Target, a spider venom protein: MGGSFNKEPPRDVKPAFDKYVELNGVNGLLPATRFKNWLTEAFILGQDTEVTPVDIENVLSSNNIDRNGMNFDDFKKCVKDLAKGKKKRETRMINSLVSAAEANCGCSTCKGHP

Starting minibinder, 88 residues: PSPRERYLRRLRRILERILRRLRREPGEISPAELEEYERIHRRALREADEIEEEAEDEEDEALNEAIRRANIALIRLRKALEAAAAAQ

Predicted structure:
């Protein structure tokens, strides 16, 4: 629905995060490998993108993400830091991640409905 | 509908046609056809991204919906193309 932010409001990424933790998680955490794959699926990370694997590793390191993964607060901080560091809009990144989750499962539990 | 919205709807239709072919006839895809589909996907991705970037400060709900639907089609098609390439 319309919003006062500069375009549509940020979509809710929590249901998609929870689903990926359910499917791929260890001890309730999203693995860093799944996070990177999610960014790739959303076209945030790739061969022709401004975001690079080094950018991802820097964001994970600066947020103290180890091999066991991240909780939702960690995930939000990583996305926010990545957007800020690459001068990208956080809301666009979030919306892209929600769209990737919709594409993968096609169910309402993966949608980030505001 | 705006010209960008109409373009994205046409683009989505093309992408969905290719996706259906890849899913229904996986053994019928020649290497030349696969290469053509990959080119179509790359161009579509660039064009959809350009429209999304141009529109990022606009409050056009119909255009945003068209962008979202095109992006979903692009993501699904990439997965189907990767699977088809691996089967080659």
């Amino acid at each position: 629905m319309g919003g006062s932010f500069n375009k549509e409001p940020p979509r809710d990424v929590k249901p998609a995060f929870d689903k990926y933790v359910e499917l791929n998680g260890v001890n309730g955490l999203l693995p860093a490998t799944r996070f990177k794959n999610w960014l790739t699926e959303a076209f945030i990370l790739g061969q022709d993108t401004e975001v690079t694997p080094v950018d991802i590793e820097n964001v994970l390191s600066s947020n103290n993400i180890d091999r066991n993964g991240m909780n939702f607060d960690d995930f939000k901080k990583c996305v926010k830091d990545l957007a800020k560091g690459k001068k990208k809009r956080e809301t666009r990144m979030i919306n892209s991640l929600v769209s990737a989750a919709e594409a993968n499962c096609g169910c309402s539990t993966c949608k980030g409905h505001p | 509908p705006s010209p960008r919205e109409r373009y994205l709807r046409r683009l989505r239709r093309i992408l969905e046609r290719i996706l259906r072919r890849l899913r229904r006839e996986p053994g019928e895809i020649s290497p030349a056809e696969l290469e053509e589909y990959e080119r179509i996907h790359r161009r579509a991705l660039r064009e959809a991204d350009e429209i999304e970037e141009e529109a990022e400060d606009e409050e056009d709900e119909a255009l945003n919906e068209a962008i979202r639907r095109a992006n979903i089609a692009l993501i699904r098609l990439r997965k189907a193309l990767e699977a088809a390439a691996a089967a080659q």

The site combines target helix residues, including E41, R92, S99, E102 and A103, with loop residues such as E8, R11, F43 and R89. The binder meets it mainly through helices 2 and 3. All structures and binding effects here are computed, not measured at the bench.

Each variant mutates the parent sequence, meaning the best binder so far. Mutated residues always belong to the binder.

## Variant 1

Problem: R78, in helix 3, lies against target F43 and hydrogen-bonds to the backbone of target T40. What's the verdict on R78V?

Solution: Unfavourable, with much weaker predicted binding, so R78 stays. The variant cannot be placed reliably on the target, leaving its contacts unknown. Valine may lack the reach or charge needed here.

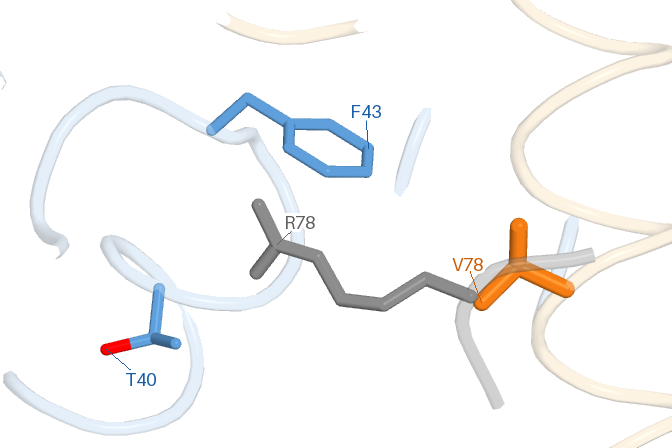
R78V beside target T40 and F43, with the old side chain gray, the new one orange and target residues blue. Throughout, dashed lines are the polar contacts of just the one model drawn; the description keeps to bonds found in a majority of the models.

## Variant 2

Problem: R68, in helix 3, presses against target R11, another positive charge. Which binds more tightly, R68H or the parent sequence?

Solution: R68H, by a wide predicted margin, and it becomes the parent sequence. Histidine still touches target R11 and adds packing and a hydrogen bond with target S99, while the binder shifts position. Less repulsion and the new bond probably both help.

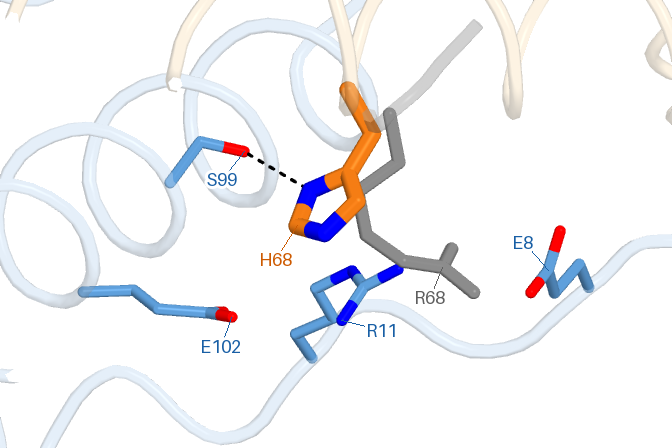
R68H with target E8, R11, S99 and E102.

## Variant 3

Problem: Loop residue E59 sits near the like charge of target E8, touches target R89 and hydrogen-bonds to target T91. Does E59W weaken binding?

Solution: Not weaker, just equivalent in the prediction, and it is not kept. Tryptophan touches all three target residues and hydrogen-bonds to E8. These contacts do not explain why nothing is gained.

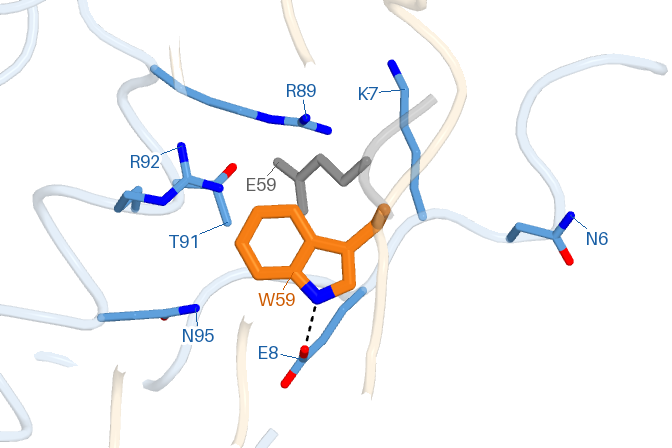
E59W among target residues including E8, R89 and T91.

## Variant 4

Problem: Binder E59 remains near target E8, while N71, in helix 3, touches target F43 and S99 and hydrogen-bonds to target S96. What's the verdict on E59N/N71K?

Solution: Favourable: predicted binding improves, and both mutations join the parent sequence. In a shifted pose, N59 lies along target N6, K7 and E8, hydrogen-bonding to the backbone of N6 and E8. K71 keeps only the bond to target S96. A neutral amide may suit this target loop, but neither mutation can be credited alone.

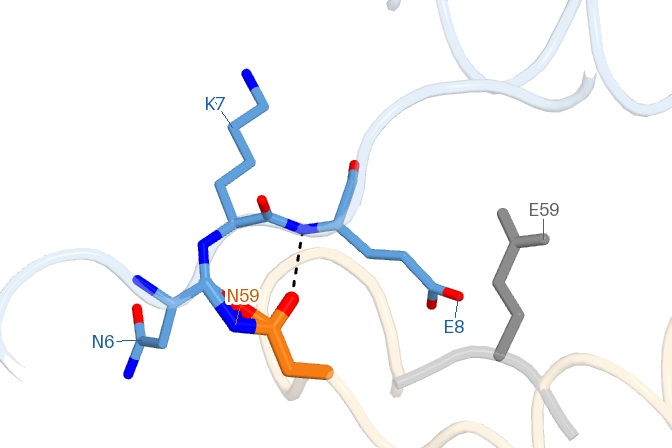
E59N near target N6, K7 and E8, with the old binder overlaid on the new pose.

## Variant 5

Problem: L45, in helix 2, touches target F43. R76, in helix 3, rests on target A103 and hydrogen-bonds to its backbone. Which binds more tightly, L45W/R76L or the parent sequence?

Solution: The parent sequence is predicted to bind far better, and it stays. W45 still meets target F43, and L76 touches target A103 and C107 without the hydrogen bond. Salt bridges to target R92 and E102 also disappear. The missing bond, tryptophan's bulk or both could be responsible.

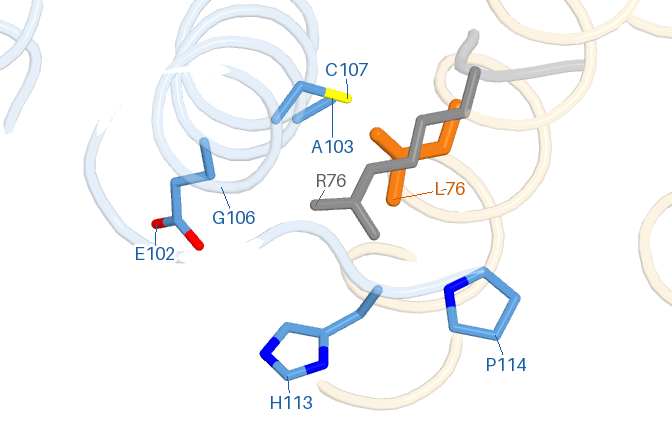
R76L with target residues including E102, A103 and C107.

## Variant 6

Problem: Binder H68 now touches target R11, V98 and S99 and hydrogen-bonds to target S99 and E102. Does H68R weaken binding?

Solution: Yes, predicted binding is much weaker, so histidine stays. Arginine loses both hydrogen bonds and again brings positive charge against target R11, whose salt bridge with binder E65 breaks. This reversal supports the idea that the spot suits a compact, largely neutral hydrogen-bonding ring.

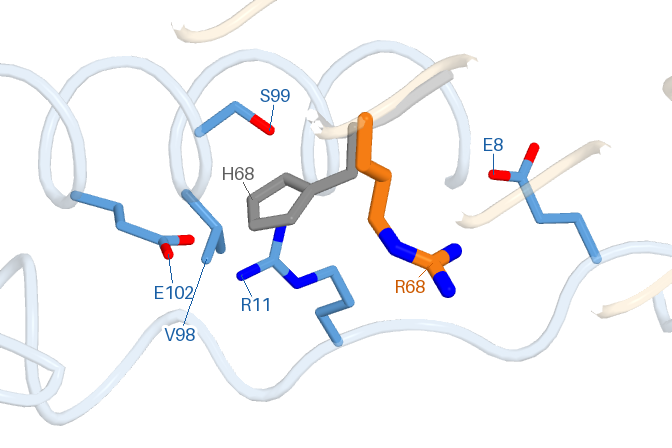
H68R with target E8, R11, V98, S99 and E102.

## Variant 7

Problem: I75, in helix 3, nestles against target F43, S99, A100 and A103. What's the verdict on I75V?

Solution: Favourable: modelled binding improves, and V75 enters the parent sequence. Valine lets go of target S99 but keeps the other partners. The contacts alone do not explain the gain, though a smaller hydrophobic group may fit more comfortably.

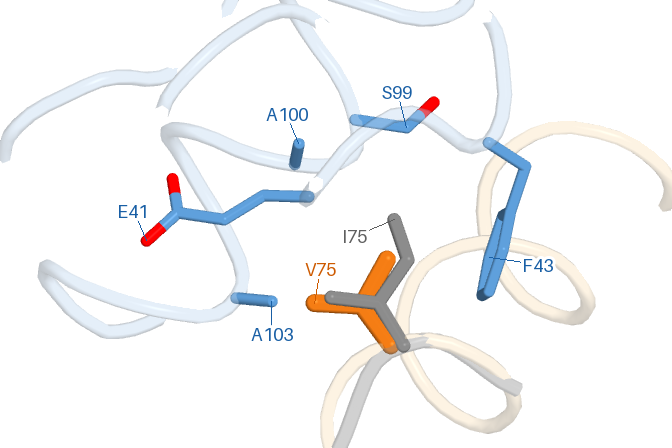
I75V with target E41, F43, S99, A100 and A103.

## Variant 8

Problem: In helix 2, D49 only grazes target R92, while E56 touches target R89 and R92, forming a salt bridge with R89. Which binds more tightly, D49Q/E56W or the parent sequence?

Solution: Neither; they are predicted to be equivalent, and the parent sequence stands. Q49 brushes target F43 and R92, and W56 leans on target R89. Binder E53 picks up salt bridges to both arginines, perhaps offsetting those lost from binder E56 and D57.

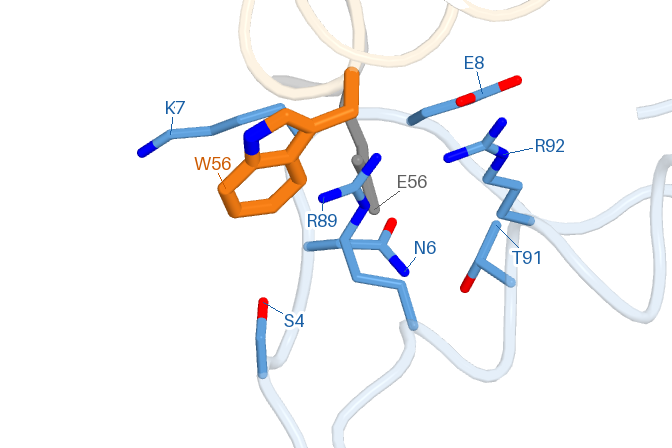
E56W among target residues including R89, T91 and R92.

## Variant 9

Problem: Binder H68 hydrogen-bonds to target S99 and E102. K79, also in helix 3, forms a salt bridge with target E41 and a hydrogen bond with target N104. Does H68Q/K79S weaken binding?

Solution: Yes, severely in the prediction, and the pair is dropped. Q68 touches only target R11, and S79 trades its old partners for a hydrogen bond to target K111. The lost polar contacts probably matter, but each mutation's share is unknown.

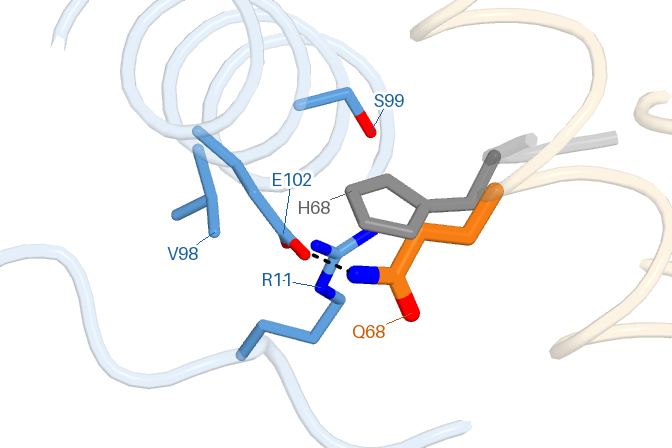
H68Q with target R11, V98, S99 and E102.

## Variant 10

Problem: Binder R78 now contacts only target F43. What's the verdict on R78K?

Solution: Neutral. Predicted binding is about the same, and arginine stays. Lysine also lies against target F43. Given the result with valine, this suggests that a long, positive side chain matters more than arginine's particular tip.

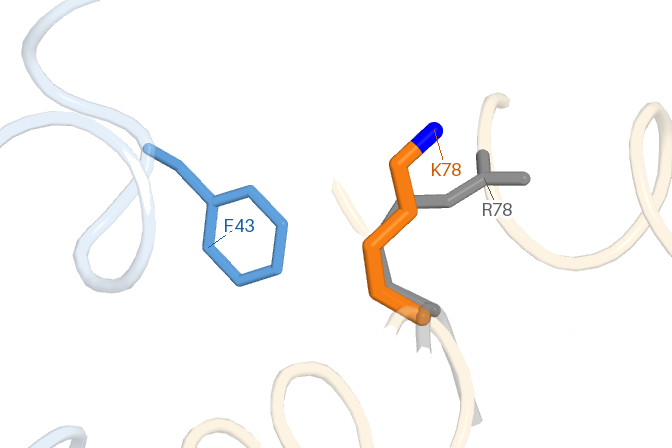
R78K beside target F43.

## Variant 11

Problem: Loop residue D60 has no lasting contact with the target. Which binds more tightly, D60R or the parent sequence?

Solution: Neither, by prediction, so D60 remains. Arginine finds no stable partner either, which may be why reversing the charge is tolerated. Binder D57 loses its salt bridge to target R89 at no evident cost.

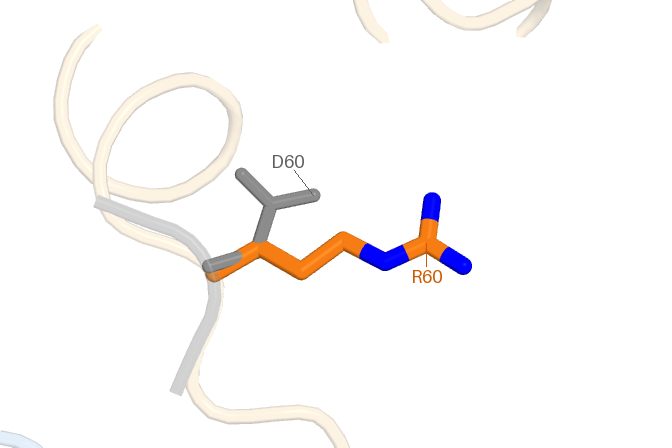
D60R, with no target residue near enough to draw.

## Variant 12

Problem: Binder D49 makes only glancing contact with target R92. Does D49V weaken binding?

Solution: No, computed binding is equivalent, and the mutation is left out. Valine has no persistent target contact, while binder E53 gains a salt bridge to target R92. Position 49 appears peripheral.

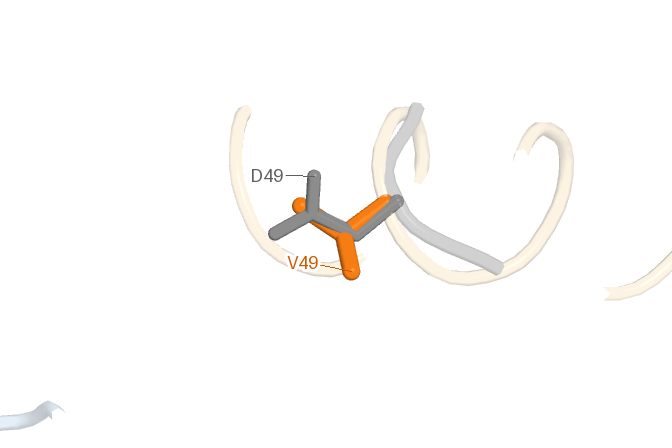
D49V, with no target residue close enough to show.

## Variant 13

Problem: I72, in helix 3, sits against target S99, E102 and A103. What's the verdict on I72Y?

Solution: Unfavourable, with far weaker predicted binding, so I72 stays. Tyrosine keeps target E102 and A103 but loses S99. Binder H68 also loses target V98, and binder R69 its salt bridge to target E102. The large ring probably disturbs the close fit between helices.

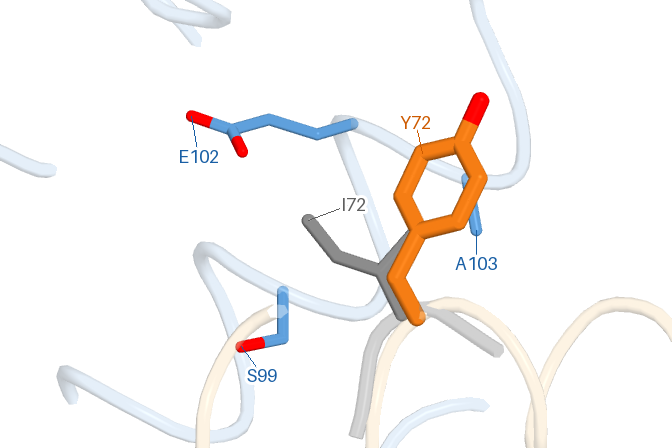
I72Y against target S99, E102 and A103.

## Variant 14

Problem: Binder D60 still lacks a regular target partner. Which binds more tightly, D60N or the parent sequence?

Solution: Neither; their modelled binding looks alike, and the parent sequence is kept. Asparagine also stays free of the target, suggesting again that charge here matters little.

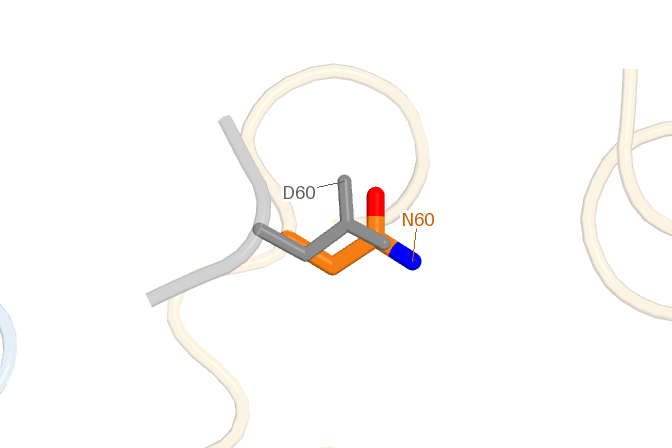
D60N, with no target residue within drawing range.

## Variant 15

Problem: G27 lies in a binder loop with no sustained target contact. Does G27P weaken binding?

Solution: Not weaker, just equivalent as computed, and glycine stays. Proline makes no sustained contact either, so any stiffening of this loop seems to have little bearing on the interface.

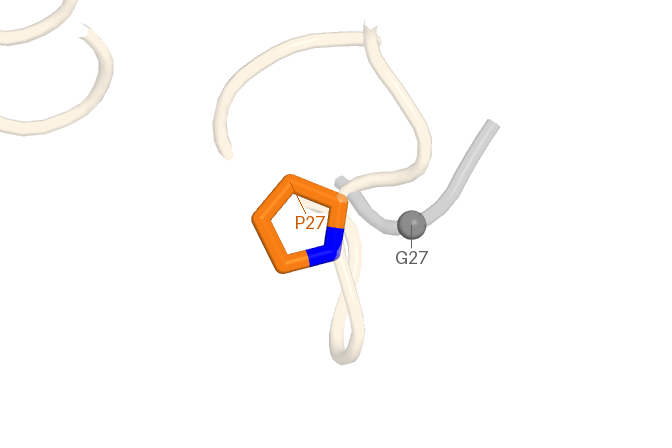
G27P, with no target residue near enough to appear.

## Variant 16

Problem: In helix 3, E61 has no consistent target contact, while R69 forms a salt bridge with target E102 but sits near positive target K111. What's the verdict on E61A/R69M?

Solution: Neutral. Predicted binding hardly changes, and neither mutation is kept. Neither new side chain holds on to the target. Losing an attraction and a repulsion together may roughly cancel out.

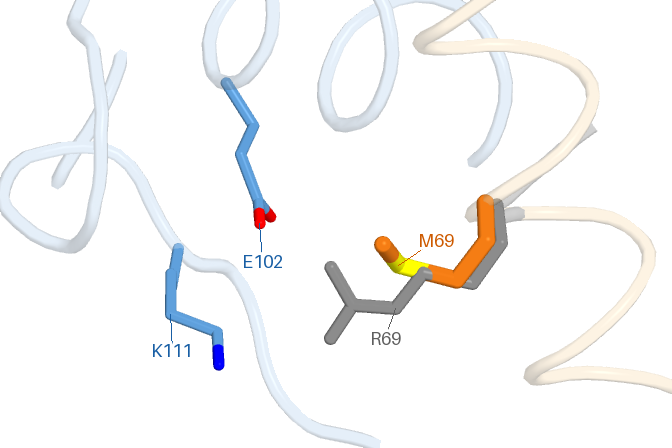
R69M with target E102 and K111.

## What the target wants

The best design carries E59N/R68H/N71K/I75V and is predicted to bind far better than the start, with a confidently modelled interface.

Final sequence: PSPRERYLRRLRRILERILRRLRREPGEISPAELEEYERIHRRALREADEIEEEAEDENDEALNEAIHRAKIALVRLRKALEAAAAAQ

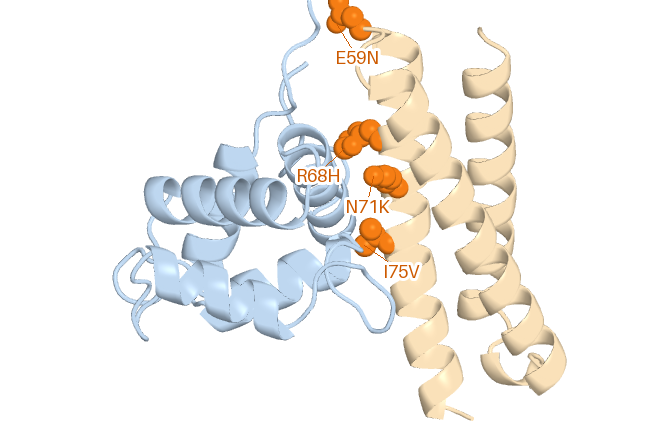
The final complex, with the target pale blue, the binder pale orange and side chains that differ from the start as orange spheres.

The predictions favour an interface carried by binder helix 3. They prefer histidine at 68, bonding to target S99 and E102, and modest aliphatic side chains against the target helix: isoleucine at 72 and valine at 75. Target F43 is covered by binder H41, L45, L74, V75 and a long, positive residue at 78.

Binder R76 and K79 look worth keeping for their polar bonds, as do N59 and K71, though the evidence comes only from paired mutations. Binder positions 27, 49 and 60 tolerate the replacements tried. The predictions argue against arginine at 68 beside target R11, a bulky aromatic at 72 and a short hydrophobic side chain at 78.